Tuning a nanobody against a RelE/ParE family toxin

The target is a type II toxin-antitoxin system RelE/ParE family toxin from Gemmataceae: MAPERTIHKSEVATADLTELADHFLERAGPAVALRFLDAAEHAFEQLVAMPRIGAVLGLDELPYEDIRRWQIDGFGRLMILYREVADGVEVIRVLHAARDIPAVLRTVPA

The starting nanobody, numbered sequentially along its chain: QVQLVESGGGLVQAGGSLRLSCAASGSISIWRFLGWYRQAPGKQRELVAAIFKFFPDLYADSVKGRFTLSRDNAKNTVYLQMNSLKPEDTAVYYCNVNDRPDYWGQGTQVTVSS

In silico complex, binder last:
Amino acid sequence: MAPERTIHKSEVATADLTELADHFLERAGPAVALRFLDAAEHAFEQLVAMPRIGAVLGLDELPYEDIRRWQIDGFGRLMILYREVADGVEVIRVLHAARDIPAVLRTVPA
Amino acid sequence: QVQLVESGGGLVQAGGSLRLSCAASGSISIWRFLGWYRQAPGKQRELVAAIFKFFPDLYADSVKGRFTLSRDNAKNTVYLQMNSLKPEDTAVYYCNVNDRPDYWGQGTQVTVSS
């Protein structure tokens, strides 16, 4: 019997998701906000099923060596930054792909 | 092939409360989300609230703080607790999973009198 995998979200990742959902709700209405959340849920299901599906970012500093990225289908500029953990995945950030990823990661308190 | 049945609507005075139920024929834990929608006469159907597997509940701005989602996985039922009801909340309320247009039920009428 396979163990059940789970999604762990950092405080910053939870804030990222909330801010994005609120942005879509306010700017584009409930239908687009719902499509975003549905697409993000689908992405999270993919990560739980296959934690190594995302490409490694390739950062060479701890604790970021094992961070992977995965795109949210239908919202191609948005990506999930995450790592594999013992019982699933830990979502670090959800943010726009054009951002300076190393700089953004360093703004999270140590 | 998912069957969803809405219930719990009725007539209530402004400021009152109702609890709507969305009973499902299958496990609700396998869905990405379940949404409550409403449609007033002459208006488009609009999202009111949604419950997700991995995210916090989503609420339309017009109902935040007044409406609360909950679920009972053993009964395959999602509830919408509606408090501080206003005449503007008058509508037929529907539930649906993954925003699937082919699976809309009859809905449940909510009428809020002033």

Every structure and binding outcome here comes from computation, and nothing has been measured.

The first parent is the starting nanobody, which has no reliable pose and so no contacts to name. Does tyrosine in place of its CDR2 residue Phe52 gain or lose affinity? It is predicted to lose affinity. The swap adds only a hydroxyl to the ring, and the mutant has no dependable pose either, so the parent stays.

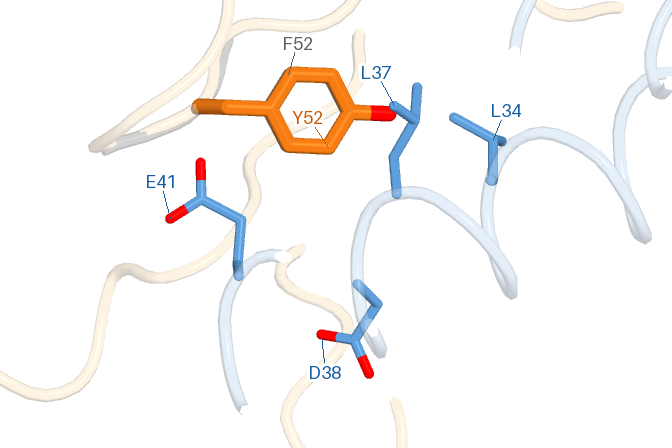
Tyrosine in place of Phe52 with target Leu34, Leu37, Asp38 and Glu41, the old side chain in gray, the new in orange and the target's residues in blue. The close-ups each come from a single predicted structure, whose polar contacts are dashed; the description keeps to bonds found in a majority of the models.

Could you say whether tyrosine in place of Phe55, also in CDR2, is favourable for binding? No, it is predicted to be unfavourable. The ring becomes more polar, but with neither design convincingly placed, no contact explains the result.

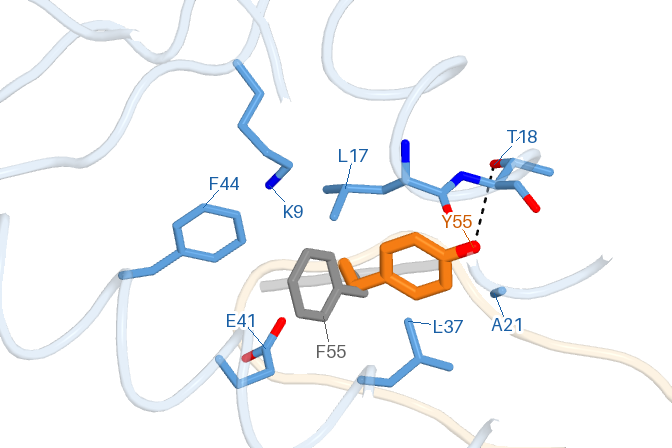
Tyrosine in place of Phe55, with target Lys9, Leu17, Leu37, Glu41 and Phe44.

Suppose someone claims that tryptophan in place of Phe55 makes a better binder than the parent. Should you agree? No, it is expected to bind worse. The larger ring offers more surface to bury, yet the nanobody still finds no settled position.

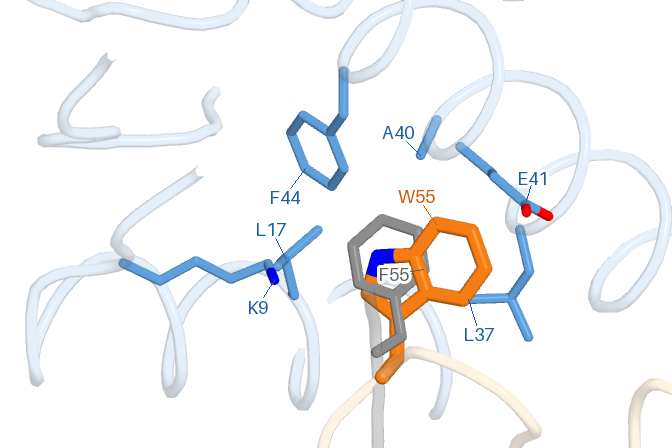
Tryptophan in place of Phe55, with target Lys9, Leu17, Leu37, Glu41 and Phe44.

Is it harmful or helpful to put arginine in place of Phe33 in CDR1, with aspartate in place of Phe52 and histidine in place of Lys53 in CDR2? Harmful, according to the prediction. Trading two hydrophobic rings for charges may remove useful packing surface, but the pose remains uncertain and no single swap can be blamed.

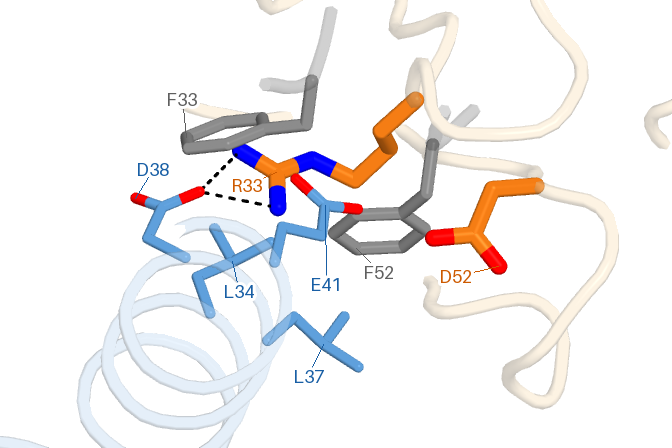
Arginine in place of Phe33 and aspartate in place of Phe52, with target Leu34, Leu37, Asp38 and Glu41.

Does the mutant with valine in place of Phe52 gain or lose affinity? Its computed affinity falls, again without a trustworthy pose. Valine is short and branched, and evidently a smaller hydrophobic group here is not enough by itself.

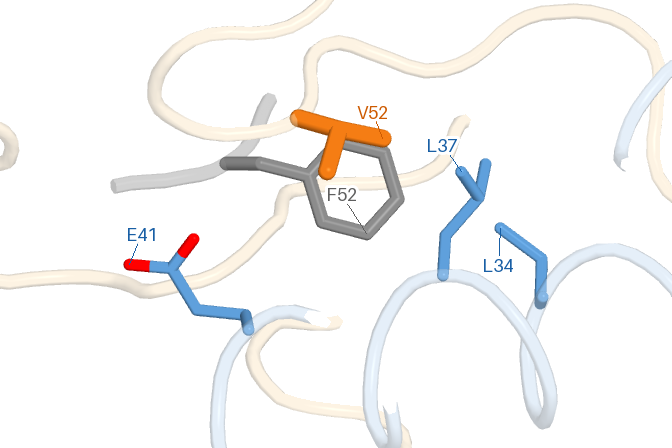
Valine in place of Phe52, with target Leu34, Leu37 and Glu41.

Would you call leucine in place of Arg32 in CDR1, tryptophan in place of Phe55 and arginine in place of Leu58 in CDR2 a favourable combination? It is predicted to be unfavourable. The tryptophan already does poorly alone, and with no firm pose the effects of the other swaps cannot be read. The starting nanobody remains the parent.

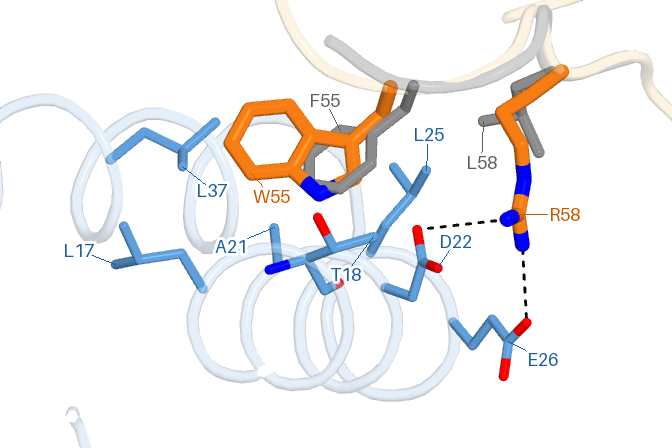
Tryptophan in place of Phe55 and arginine in place of Leu58, with the old binder overlaid on the new pose beside target Leu17, Ala21, Asp22, Leu25 and Leu37.

Do you agree that methionine in place of Phe52, arginine in place of Lys53 and leucine in place of Pro56, all in CDR2, make a better binder? Yes, the mutant is predicted to bind better, and it becomes the parent. A credible pose appears. Met52 lies against Leu37, Asp38 and Glu41 on a target helix. Arg53 forms a salt bridge with the target's Glu45 and a backbone hydrogen bond to Glu41, while Leu56 rests on the target's Lys9 and Leu17. Flexible hydrophobic side chains and a positive charge plausibly suit this partly oily, partly acidic surface, and replacing proline frees a backbone NH. This mutant alone cannot divide the credit.

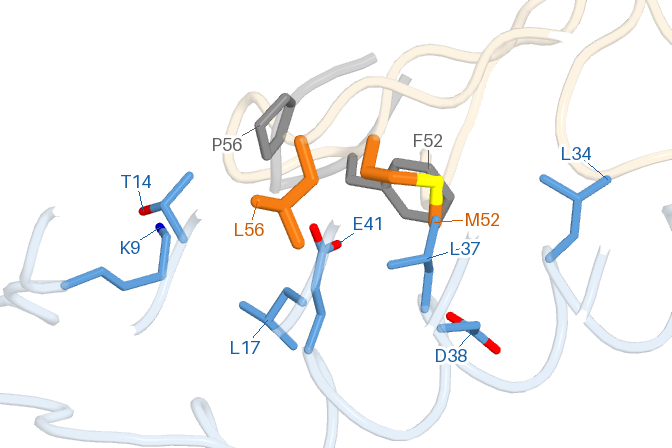
Methionine in place of Phe52 and leucine in place of Pro56, with target Lys9, Leu17, Leu37, Asp38 and Glu41.

The parent's Arg53 engages target Glu41 and Glu45. Is restoring lysine in place of Arg53 harmful or helpful? Harmful, the prediction says, and the pose becomes unreliable. Both residues are positive, so charge alone seems insufficient. Arginine's longer reach and broad guanidinium group probably meet Glu45 better.

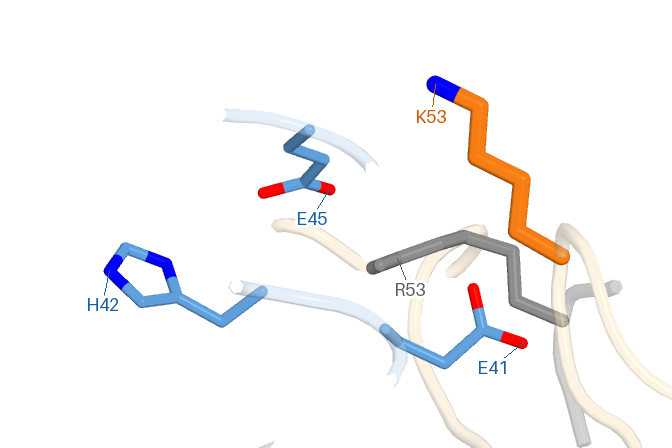
Lysine in place of Arg53, with target Glu41, His42 and Glu45.

The parent's Phe33 sits against target Leu34. Does threonine in place of Phe33 gain or lose affinity? It loses predicted affinity, along with any clear pose. A small polar side chain probably cannot cover the leucine as the ring does.

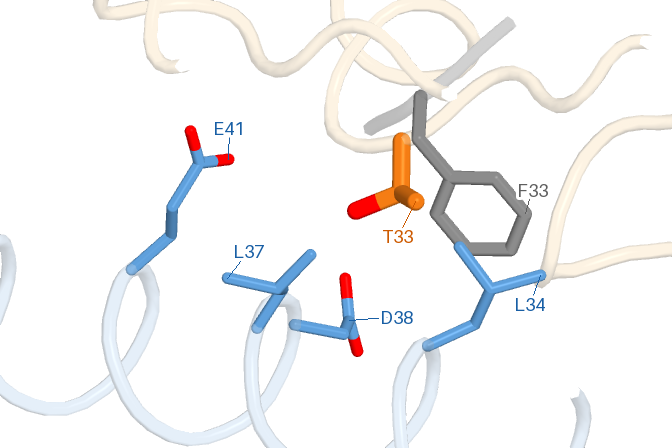
Threonine in place of Phe33, with target Leu34, Leu37, Asp38 and Glu41.

Besides the contacts made by Met52 and Leu56, the parent's Phe54 packs against target Glu41 and Glu45 and makes backbone hydrogen bonds to Lys9 and Glu41. Could you say whether glutamate in place of Met52, asparagine in place of Phe54 and glycine in place of Leu56 are favourable together? They are predicted to be strongly unfavourable, and no dependable pose survives. CDR2 gives up much of its hydrophobic surface and brings a negative charge toward the target's Asp38 and Glu41. Either could contribute.

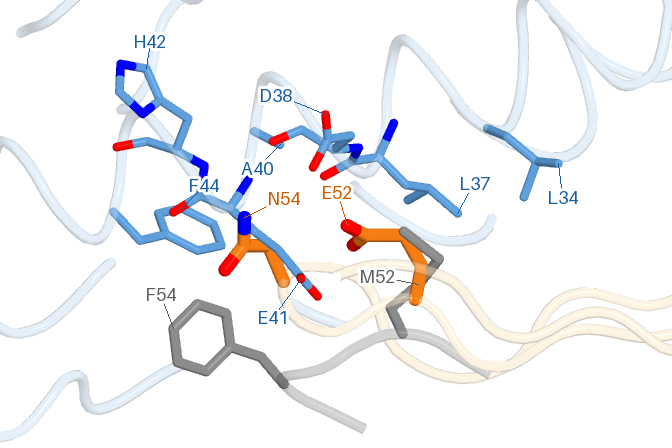
Glutamate in place of Met52 and asparagine in place of Phe54, overlaid on the parent's pose with target Leu37, Asp38, Glu41 and Phe44.

The parent's Leu58 touches target Ala21, Leu25 and Leu37, while Phe54 lies on Glu41 and Glu45, and Leu56 on Lys9 and Leu17. Would you accept the claim that valine in place of Phe54, lysine in place of Leu56 and valine in place of Leu58 improve binding? You should not, as the mutant is expected to bind far worse and cannot be placed reliably. The valines may fall short of their partners, and the lysine may be repelled by the target's Lys9, but these effects cannot be separated.

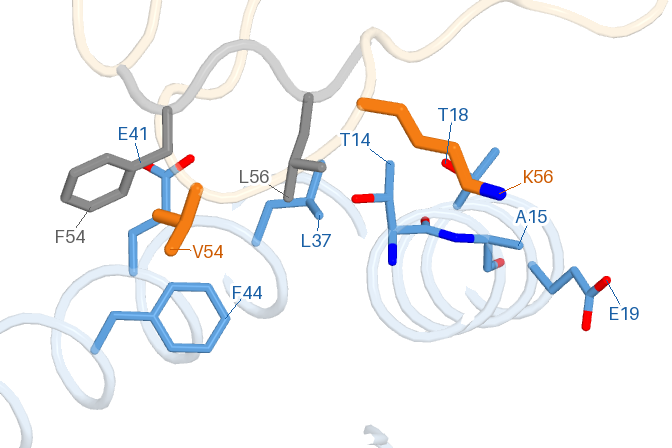
Valine in place of Phe54 and lysine in place of Leu56, overlaid on the parent's pose with target Thr14, Thr18, Leu37, Glu41 and Phe44.

Phe54 covers target Glu41 and Glu45, with backbone hydrogen bonds to Lys9 and Glu41. Is leucine in place of Phe54 harmful or helpful? Very helpful, by prediction, and this mutant becomes the parent. Leu54 keeps the packing on both glutamates and the bond to Glu41, though not the bond to Lys9. Its neighbour Phe55 gains contact with the target's strand residues Ile7 and Lys9, plus its own backbone hydrogen bond to Glu41. The slimmer side chain probably lets the loop settle closer while still covering the glutamates' carbon stems.

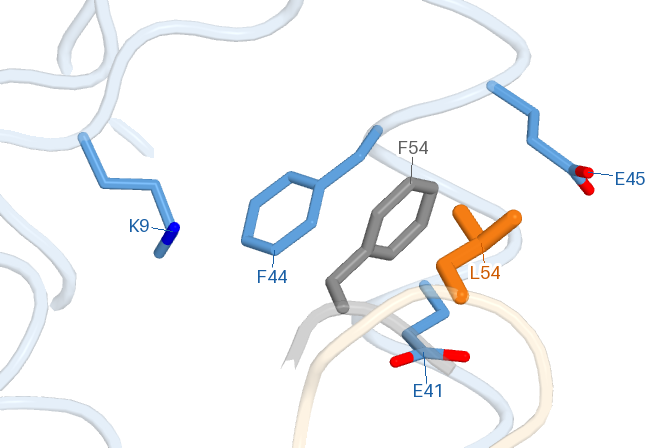
Leucine in place of Phe54, with target Lys9, Glu41, Phe44 and Glu45.

In this parent, Arg32 both packs against target Asp38 and forms a salt bridge with it, Leu54 lies on Glu41 and Glu45, and Tyr59 in CDR2 grazes Asp22 and Leu25. With lysine in place of Arg32, lysine in place of Leu54 and serine in place of Tyr59, is affinity gained or lost? A great deal of predicted affinity is lost, and the pose shifts. Lys32 retains only the salt bridge, Lys54 scarcely reaches Glu41, and Ser59 brushes target Thr18. Met52 also leaves Asp38, Arg53 loses its bond to Glu41, and Phe55 comes off Lys9. No swap is isolated, but adding positive charge near the acids apparently does not make up for the lost fit.

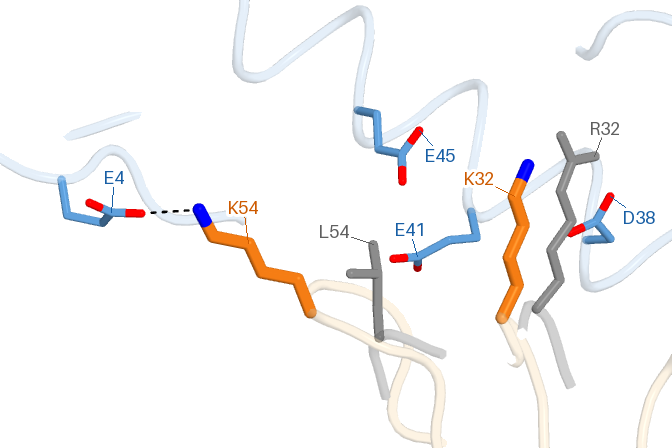
Lysine in place of both Leu54 and Arg32, with target Glu4, Asp38, Glu41 and Glu45.

Leu58 meets the helical patch formed by target Ala21, Leu25 and Leu37. Is histidine in place of Leu58 a favourable change? No, it is predicted to be very unfavourable, and the pose is no longer credible. A flat, polar ring is probably a poor match for these purely hydrocarbon side chains.

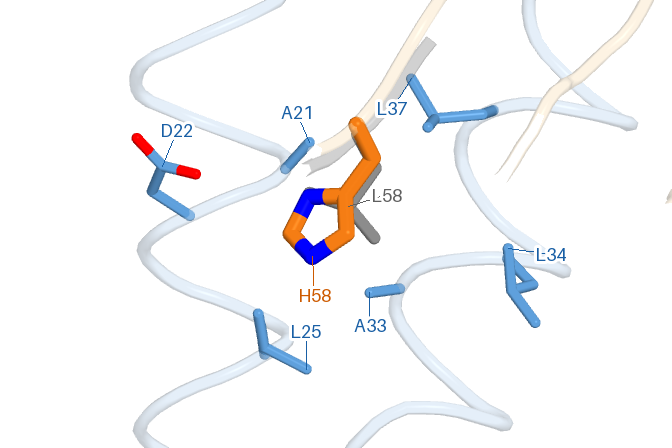
Histidine in place of Leu58, overlaid on the parent's pose with target Ala21, Leu25, Leu34 and Leu37.

Phe33 now contacts both Leu34 and Asp38 of the target. Do you agree that tyrosine in place of Phe33 gives a better binder? No, it is modelled as binding worse. Tyr33 keeps both contacts, but Leu56 loses its packing and backbone hydrogen bond with target Glu41, and Leu58 slips off Ala21. The added hydroxyl may nudge the nanobody enough to loosen CDR2.

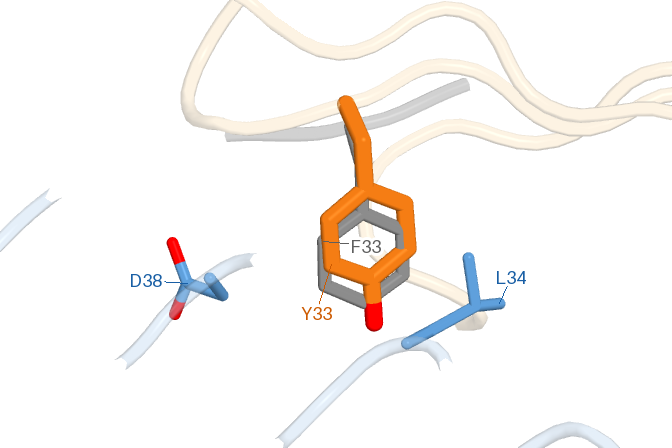
Tyrosine in place of Phe33, with target Leu34 and Asp38.

Phe55 packs against target Ile7, Lys9 and Phe44, and its backbone bonds to Glu41. Is glycine in place of Phe55 harmful or helpful? It is predicted to help, and the mutant becomes the parent. Gly55 keeps the hydrogen bond and gives up all the ring's packing, so the contacts do not explain the gain. One possibility is that glycine's backbone freedom eases the turn around Glu41, which would also fit the lack of benefit from tyrosine and tryptophan in the starting nanobody.

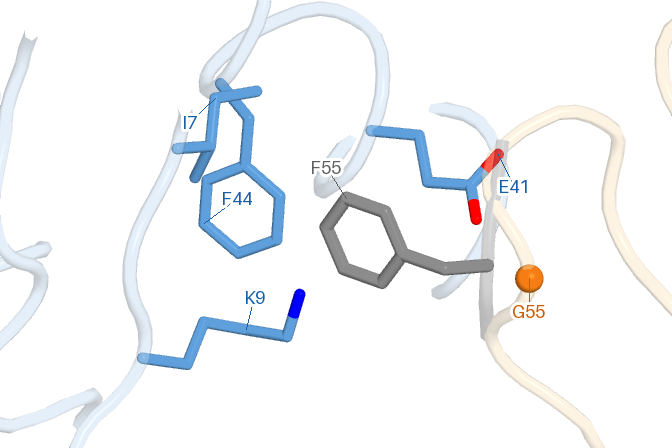
Glycine in place of Phe55, with target Ile7, Lys9, Glu41 and Phe44.

In the current parent, Leu58 rests on target Ala21 and Leu25. Does glycine in place of Leu58 gain or lose affinity? Computed affinity drops sharply, and no reliable pose remains. Unlike the ring at position 55, this side chain seems to be an anchor. Together with the histidine mutant, the result suggests that the patch needs a nonpolar group large enough to fill it.

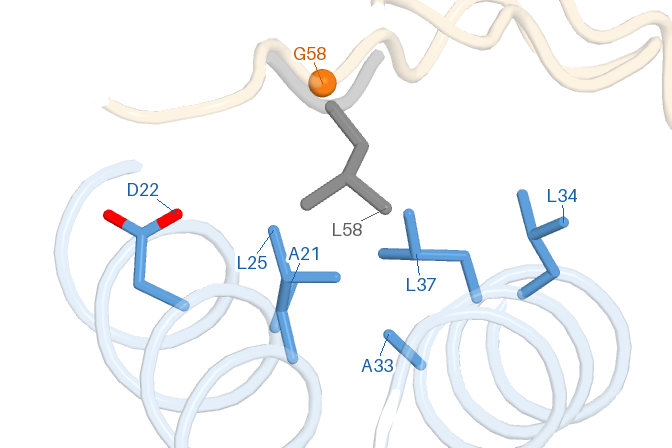
Glycine in place of Leu58, overlaid on the parent's pose with target Ala21, Leu25, Leu34 and Leu37.

Arg32 pairs with target Asp38, Phe33 covers Leu34, and Met52 spans Leu37, Asp38 and Glu41. Could you say whether glutamine in place of Arg32, tyrosine in place of Phe33 and arginine in place of Met52 are favourable together? They are predicted to be highly unfavourable, with no convincing pose, so the parent stays. Glutamine cannot form the salt bridge, tyrosine has already done worse alone, and arginine brings a charge to a position that packs on Leu37. Their separate shares are unknown.

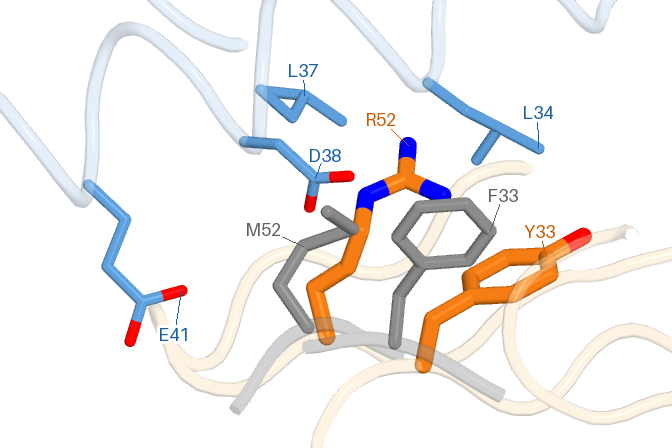
Arginine in place of Met52 and tyrosine in place of Phe33, with target Leu34, Leu37, Asp38 and Glu41.

The best design overall carries Met52, Arg53, Leu54, Gly55 and Leu56. It has a confidently modelled interface and is predicted to bind far better than the start: QVQLVESGGGLVQAGGSLRLSCAASGSISIWRFLGWYRQAPGKQRELVAAIMRLGLDLYADSVKGRFTLSRDNAKNTVYLQMNSLKPEDTAVYYCNVNDRPDYWGQGTQVTVSS

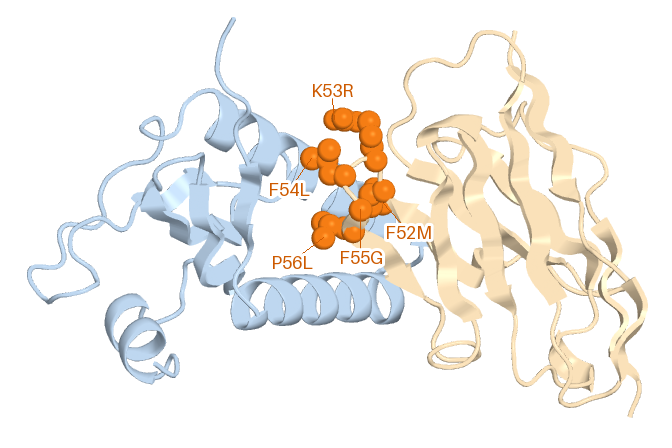
The whole final complex, with the target in pale blue, the binder in pale orange and the side chains that differ from the start as orange spheres.

For this target, the predictions favour a CDR2 loop whose backbone, from position 53 to 56, hydrogen-bonds to the target's Glu41. Leucine at 54 and glycine at 55 serve that loop better than phenylalanines do. Around it they favour hydrophobic side chains on the target's helices: Phe33 on Leu34, Met52 on Leu37, Leu56 on Leu17 and Leu37, and Leu58 on Ala21 and Leu25. The framework's Leu47 adds contact with target Pro30. Support is direct for Phe33 and Leu58, whereas Met52 and Leu56 arrive only as part of a group.

The favoured positive charges sit opposite the target's acids: Arg53 with Glu45, where lysine does worse, and Arg32 with Asp38. The framework's Lys64 also pairs with target Asp22, though it is never varied. The predictions argue against a polar or missing side chain at 58, threonine or tyrosine at 33, and bulky rings at 54 and 55. More tentatively, since those swaps come in combinations, they argue against charges at 52, 54 and 56.